Client: The site on the endoribonuclease YbeY from a Planctomycetota bacterium mixes greasy side chains with acidic and polar ones, spread over strands, helices and a loop. How can a nanobody cover the greasy parts without burying charges that lack a partner?

The target sequence is: MAVQFSNTQDAVPIDEALLRHAAQSTLDAEGAGELEVSITITDDARIHELNRRWLQHDEPTDVISFPLRTPDDPDPLLGEVVCSAERAREEALRRGLRPMEELARYVVHGCLHLLGWDDREPAEREAMHARQEEILARVLATGR

The starting nanobody, numbered sequentially along its chain, is: EVQLVESGGGLVQAGGSLRLSCVASGITISDYAMAWYRQPPGNERDWVATIGLFRTYYADSVKGRFTVSRDNAKNTLYLQMNSLEPEDTATYYCWDYDRGIWGQGTLVTVSS

Folding the sequences together gives this model.
């Protein structure tokens, strides 16, 4: 299995199968289905601490990606994606969405970042968002 | 000057154990992610193990025999190698993902 999964919080019920499917589907869609990725679902406090420590942002965040590839190709290990379950639930409630749909979106987003997508510039952000939503729609349509 | 310096290599009989150390000089080692790689004689560098923020990762060939660990207070990355096989003979390098630097290597020779 190319997807390693860990849930370290208990405030939000987690659909592991859906989230694994979201990760694998993203890697497959981008031609990287053979690579290994680790998905960790955590609480808001933990992800905020990581964001402050490593990205120098003292703000809440929803997903962080930590690349683990070296310059020498090919390393089977892609990286680690960390998602806040609490942030996903809060955002889903604000938007009228299911919490697991939003959390799956975080997983897709994090995996796309590890695969080289960027959302800092407006054109890149629009392209990444479009790809993210395309993959997510397929995941939700076939995710069981 | 930032350097990673490996040590602990040497000659060991098959079935034996060694512990490698990697010490950062000039800065604190990253607690983001670090790895061990090895280069067998005449071959390309192979990934061995990675210690990330949330978990450790191992190449299939070393899983169950090698353990990567880190002691930030001692500024040291470790690789505990057990049940060594002649195929483990290589120069072992540490890698710091955050800074993108390699160590200088330490030679491990496993005799049959």
């Amino acid at each position: 299995m190319a997807v390693q999964f860990s849930n370290t919080q208990d405030a939000v019920p987690i659909d592991e199968a859906l989230l694994r499917h979201a990760a694998q589907s993203t890697l497959d869609a981008e031609g990287a289905g053979e690579l290994e990725v680790s998905i960790t679902i955590t609480d808001d406090a933990r992800i905020h601490e990581l964001n402050r420590r490593w990205l120098q942002h003292d703000e809440p965040t929803d997903v962080i990606s930590f690349p683990l590839r070296t310059p020498d190709d090919p390393d089977p290990l892609l990286g680690e994606v960390v998602c806040s379950a609490e942030r996903a639930r809060e955002e889903a409630l604000r938007r009228g969405l299911r919490p697991m749909e939003e959390l799956a979106r975080y997983v897709v987003h994090g995996c796309l970042h590890l695969l080289g997508w960027d959302d800092r510039e407006p054109a890149e952000r629009e392209a990444m968002h479009a790809r993210q939503e395309e993959i997510l729609a397929r995941v939700l349509a076939t995710g069981r | 000057e930032v350097q990673l310096v490996e040590s602990g290599g040497g000659l060991v009989q098959a079935g034996g154990s060694l512990r490698l150390s990697c010490v950062a000089s000039g800065i604190t080692i990253s607690d983001y992610a670090m790895a061990w790689y090895r280069q067998p004689p005449g071959n390309e560098r192979d990934w061995v193990a990675t210690i990330g923020l949330f978990r450790t990762y191992y190449a299939d060939s070393v899983k169950g025999r090698f353990t990567v660990s880190r002691d930030n207070a001692k500024n040291t990355l470790y690789l505990q190698m057990n049940s060594l096989e002649p195929e483990d003979t290589a120069t072992y390098y540490c890698w710091d993902y955050d800074r993108g630097i390699w160590g200088q290597g330490t030679l491990v020779t496993v005799s049959s």

Consultant: Each trial explores that by comparing a mutation with the baseline, the best design so far. All structures and binding changes here come from computer predictions, with nothing measured in the lab.

Client: The first trial is G52K, in the nanobody's CDR2. The glycine only grazes target E80. What does lysine do?

Consultant: Predicted binding is far weaker, and no reliable pose emerges. Lysine could in principle pair with glutamate, but there may be no room here for its long side chain.

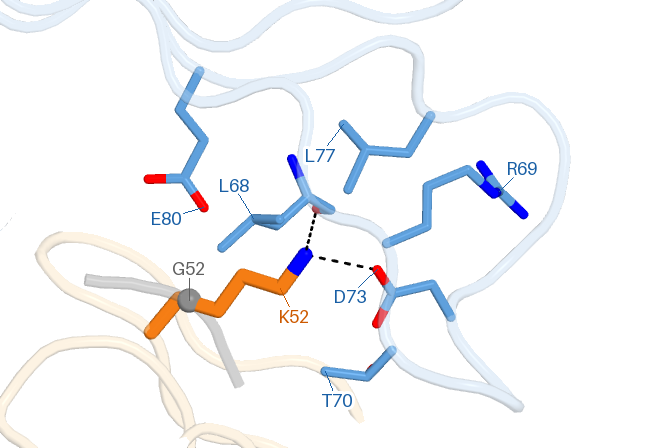
G52K is shown near target L68, L77 and E80, with the old side chain gray, the new one orange and target residues blue. Only one of the repeated predictions is pictured each time, with dashes for its possible hydrogen bonds; some don't hold up in repeat predictions, and the text doesn't count them.

Client: What about Y32F in CDR1? The tyrosine rests against target W54 and F66 and hydrogen bonds to the backbone of P67.

Consultant: It is predicted to be harmless, with no real gain, so the baseline keeps tyrosine. Phenylalanine only brushes W54, while binder Y37 gains a hydrogen bond to target D73. The bond to P67 seems dispensable.

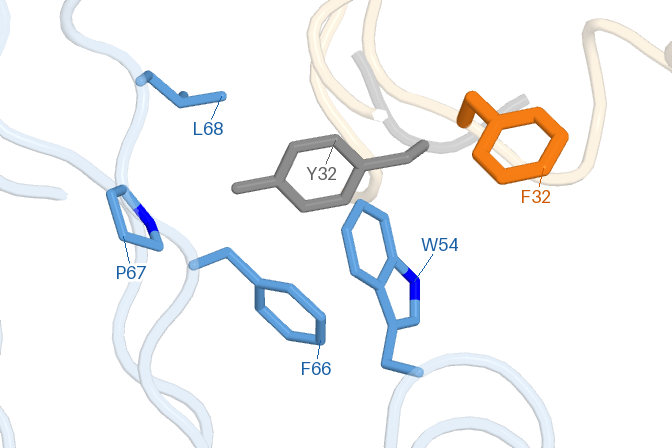
Y32F is shown with target W54, F66, P67 and L68.

Client: And G52P, replacing the glycine that skims target E80?

Consultant: It is far inferior by the score, with no trustworthy placement of the nanobody. Proline adds bulk and restricts the backbone, and either could disturb this part of CDR2.

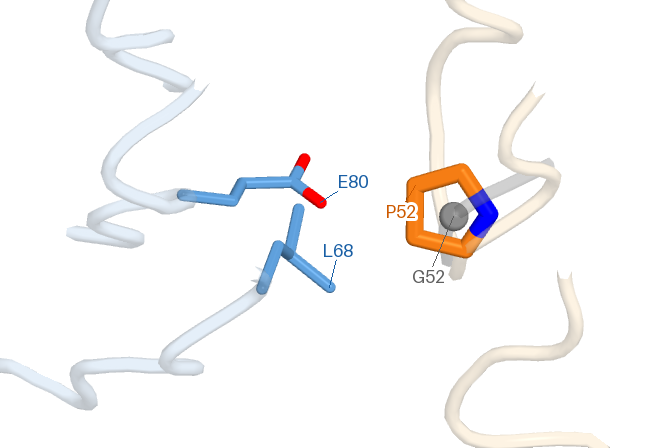
G52P is shown beside target L68 and E80.

Client: Binder T50, also in CDR2, sits against target L68 and L77. How does T50M fare?

Consultant: It is predicted to be very harmful, and the pose becomes uncertain. Methionine suits leucines chemically, so its extra length is the likelier problem.

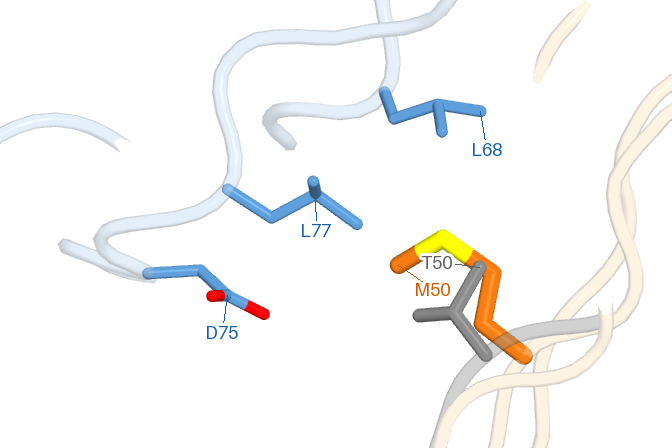
T50M is shown with target L68, D75 and L77.

Client: Binder L53 touches target W54 and F66, and its backbone hydrogen bonds to E80. What happens with L53F?

Consultant: Predicted binding is about the same, and leucine stays. Phenylalanine keeps those contacts, but binder D31 loses target W54, and binder Y32 loses F66 and its bond to P67. The aromatic patch appears to accept either hydrophobic residue, with the larger one perhaps displacing CDR1.

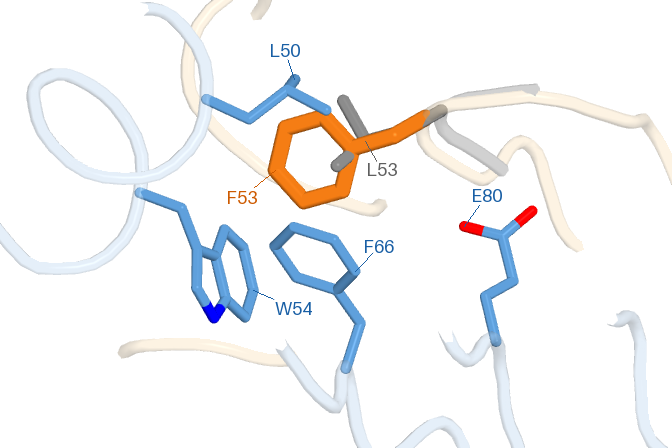
L53F is shown with target L50, W54, F66 and E80.

Client: Binder R55 lies against Q4 and S38 on the target's strands, hydrogen bonding to S38. What does R55G do?

Consultant: It is level with the baseline by the score and is not kept. The glycine backbone bonds to target E80, while binder Y57 gains target Q4 and loses L68. Arginine's contacts look replaceable.

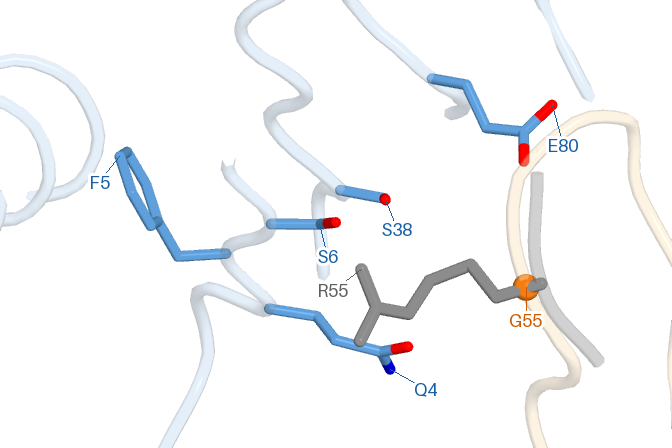
R55G is shown with target Q4, S38 and E80.

Client: And R55A, removing the same arginine from target Q4 and S38?

Consultant: That is superior by the score and becomes the baseline. The alanine backbone bonds to target E80, the backbone of binder T56 bonds to target Q4, and binder Y57 also reaches Q4. In CDR1, D31 loses target W54 and Y32 loses its bond to P67. A small side chain may let CDR2 settle against the strands, with alanine holding the backbone steadier than glycine.

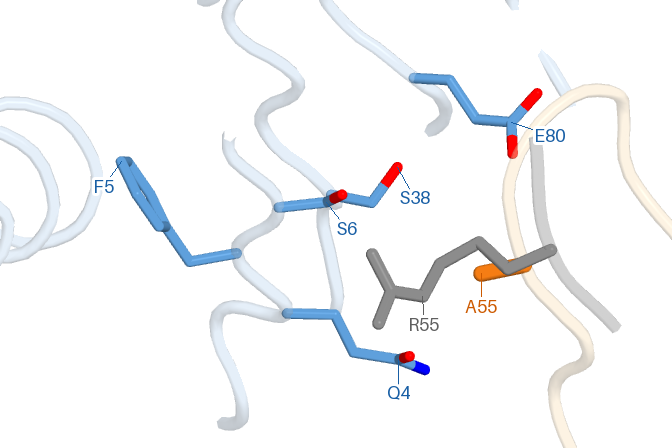
R55A is shown with target Q4, S38 and E80.

Client: Binder A55 now meets target E80 through its backbone. What about A55K?

Consultant: Predicted binding is weaker. The E80 bond survives, but binder T56 loses its bond to target Q4, and binder Y57 loses target E36 and L68. A long side chain probably unsettles the neighboring residues, as arginine may have done.

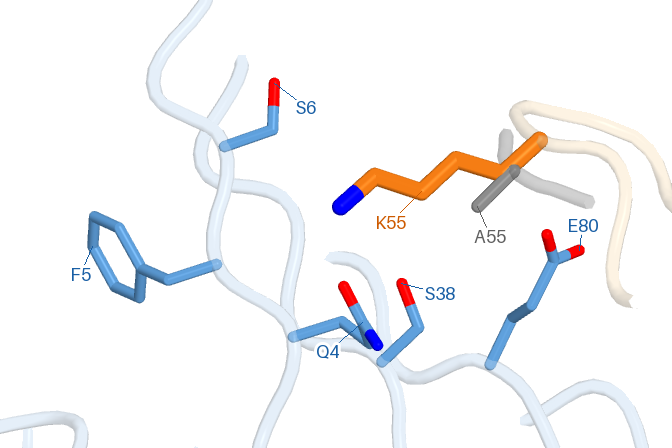
A55K is shown with target Q4, S38 and E80.

Client: In this baseline, binder T50 touches target L77. How does T50V compare?

Consultant: It is inferior by the score. Valine still touches L77, but binder F54 loses target F66 and binder Y57 loses target E36. Since valine is about threonine's size, the hydroxyl may matter, although no hydrogen bond to the target explains it.

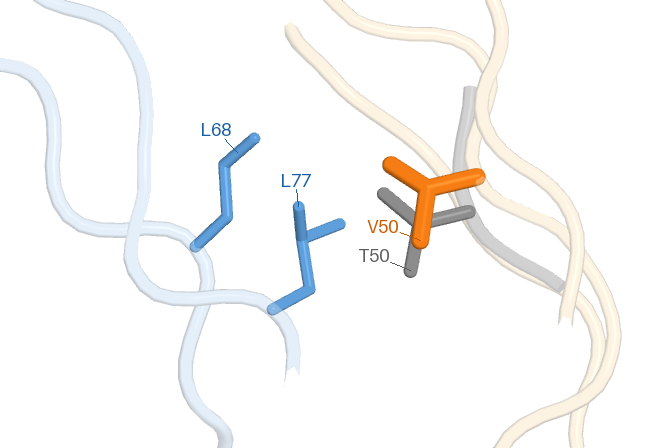
T50V is shown with target L68 and L77.

Client: What does G52N do, where the glycine makes only slight contact with target E80?

Consultant: Predicted binding is much weaker, without a dependable pose. Asparagine can often adopt backbone shapes that glycine favors, so this result points tentatively toward a shortage of space.

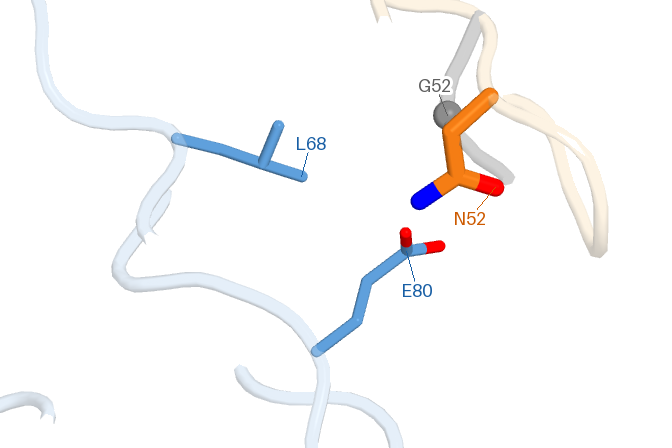
G52N is shown with the variant laid onto the earlier design's pose, near target L68 and E80.

Client: Binder A33, in CDR1, hardly reaches target L68. What about A33Y?

Consultant: It is predicted to be very harmful. Tyrosine contacts target F66, L68 and E80 and hydrogen bonds to E80, and some contacts appear elsewhere. However, binder L53 loses its backbone bond to E80, binder T50 loses target L77, and binder Y37 loses its bond to target T70. The ring seems to gain its contacts by pushing CDR2 out of position.

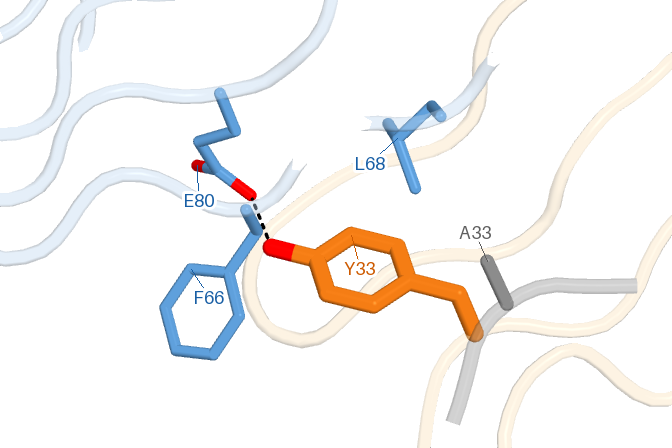
A33Y is shown with target F66, L68 and E80.

Client: Binder Y57, in CDR2, lies against target Q4, E36, S38, L68, L77 and E80, and hydrogen bonds to S38 and E80. What is the result of Y57G?

Consultant: It is far inferior by the score. Glycine retains only a glancing contact with L77. Binder W47 loses target L77, and binder F54 loses its packing on target F66 and E80. The ring probably fills a space that also helps seat other binder residues.

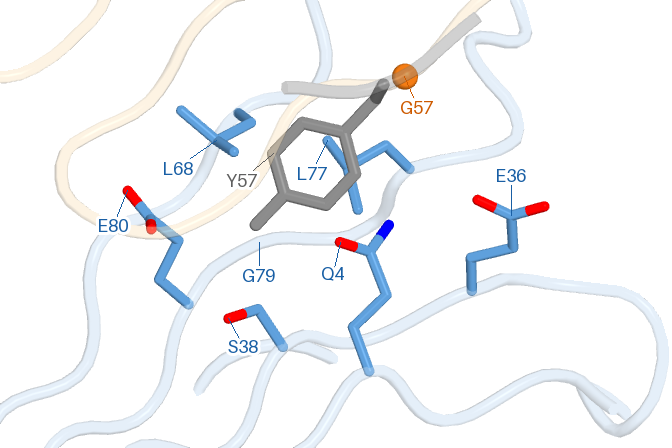
Y57G is shown with target Q4, E36, S38, L68, L77 and E80.

Client: Binder Y32 still rests on target W54 and F66. How does Y32A do?

Consultant: Predicted binding is weaker. Alanine keeps W54 but loses F66. Despite a few gains elsewhere, the bonds from binder Y37 to target T70 and from binder T56 to target Q4 disappear. Phenylalanine was tolerated with little direct contact, so the ring may help by supporting the binder's own loops.

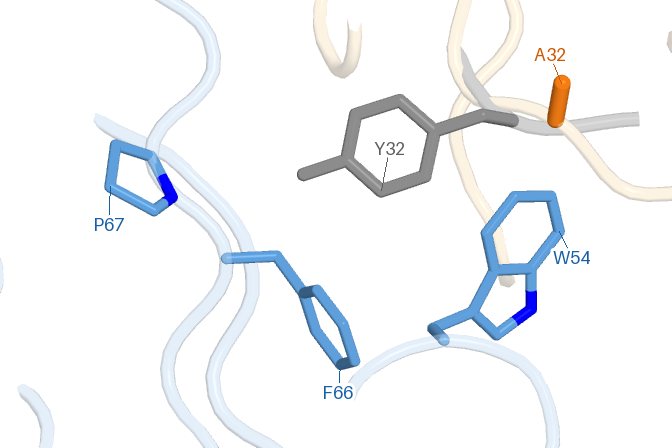
Y32A is shown with target W54, F66 and P67.

Client: What about Y57L, replacing the tyrosine that spans the target's strands and its L68 and L77?

Consultant: It is predicted to be very harmful. Leucine touches only target Q4 and L78, while binder Y37, W47 and F54 each lose a contact. Hydrophobicity alone appears insufficient, and a branched side chain may be unable to stand in for a flat ring.

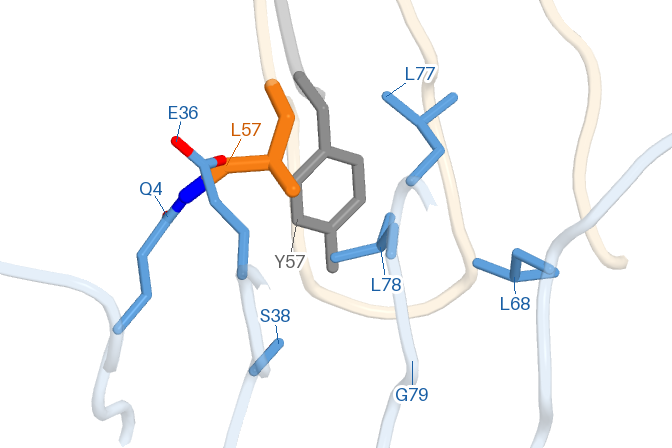
Y57L is shown with target Q4, E36, S38, L68, L77 and L78.

Client: And A55S, at the alanine whose backbone bonds to target E80?

Consultant: It is inferior by the score. Serine only skims target Q4 and E80. As with lysine, binder T56 loses its Q4 bond and binder Y57 loses target E36 and L68. Small size is apparently not enough, and an added hydroxyl may disturb the backbone's fit.

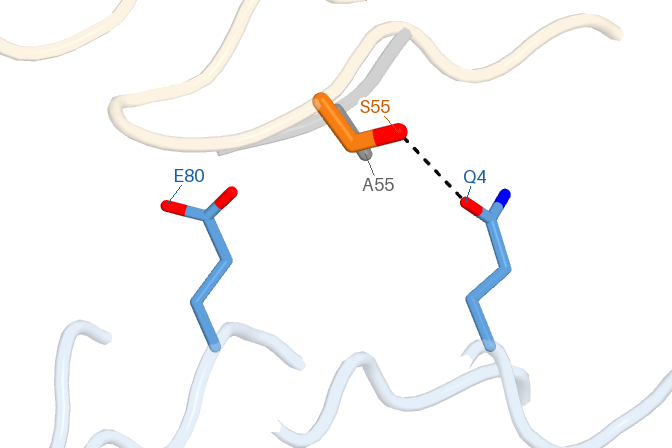
A55S is shown with target Q4 and E80.

Client: Binder Y57 has its broad ring contacts and its hydrogen bonds to target S38 and E80. What does Y57F do?

Consultant: Predicted binding is stronger, so Y57F joins R55A in the baseline. Phenylalanine keeps target Q4, E36, S38, L68, L77 and E80, though both hydrogen bonds go and binder F54 loses target F66. The ring seems to be what counts. A buried hydroxyl must give up water, and its bonds here may not repay that cost.

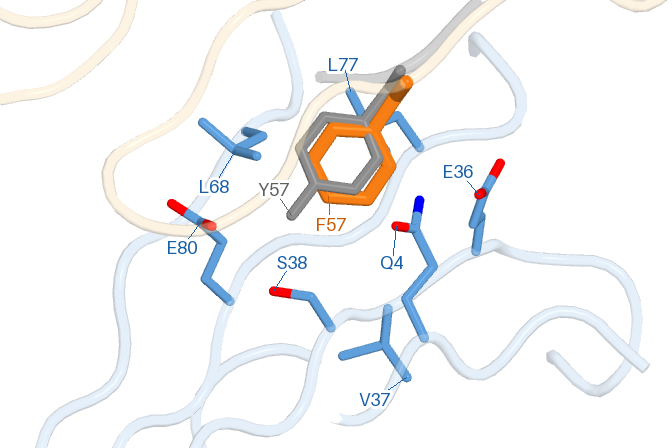
Y57F is shown with target Q4, E36, S38, L68, L77 and E80.

Client: On that baseline, how does G52V fare, at the glycine lightly touching target E80?

Consultant: It is far inferior by the score. Valine contacts target L68 and E80, and binder Y32 gains contacts too. But binder A55 loses its backbone bond to E80, and binder F57 loses both L68 and E80. Valine seems to wedge CDR2 away, which fits the idea that every replacement tried here is too bulky.

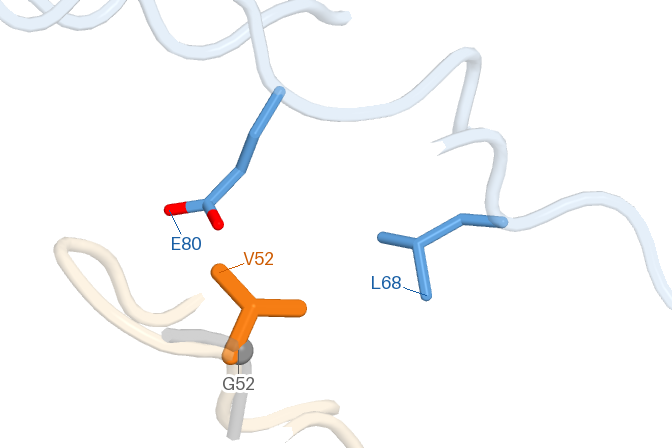
G52V is shown with target L68 and E80.

Client: Binder F57 covers target Q4, E36, S38, L68, L77 and E80. What about F57I?

Consultant: Predicted binding is far weaker. Isoleucine keeps only Q4 and L77. Binder W47 loses target L77, binder F54 loses its packing on E80, and binder T56 loses its Q4 bond. Like leucine, it probably cannot cover the surface that a ring does.

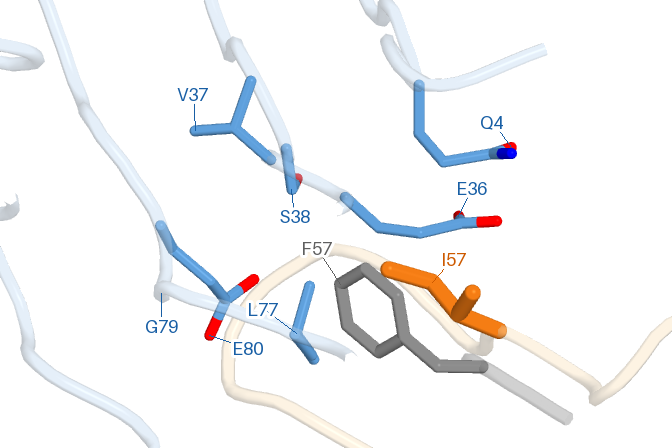
F57I is shown with target Q4, E36, S38, L77 and E80.

Client: Which design comes out best overall?

Consultant: The one carrying R55A and Y57F. It is far superior to the start by the score, although its predicted interface is only moderately confident.

Its sequence is: EVQLVESGGGLVQAGGSLRLSCVASGITISDYAMAWYRQPPGNERDWVATIGLFATFYADSVKGRFTVSRDNAKNTLYLQMNSLEPEDTATYYCWDYDRGIWGQGTLVTVSS

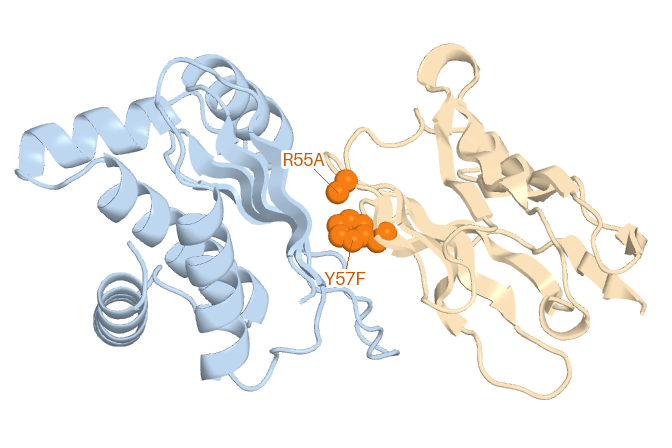
The whole final complex is shown with the target pale blue, the binder pale orange and the side chains that differ from the start as orange spheres.

Client: So what does this target want from a binder?

Consultant: The predictions favor a CDR2 fitted closely against the target's strands. The backbones of binder L53, F54 and A55 bond to target E80, and that of binder T56 bonds to target Q4. In CDR2 they favor glycine at 52, alanine at 55, threonine at 50, and leucine or phenylalanine at 53. Binder position 57 does best with a flat aromatic ring lacking a hydroxyl. In CDR1, they favor a ring at 32 and alanine over tyrosine at 33.

Binder F54 covers target T40, L50 and V82, while binder Y37, W47, W95 and Y97 meet the target loop from L68 to L77. These positions were not varied, so their preferences are untested.

The predictions argue against added bulk at binder positions 33, 50 and 52, lysine or serine at 55, and glycine or branched side chains at 57. Above all, they disfavor new side-chain contacts that come at the expense of CDR2's backbone bonds to target E80.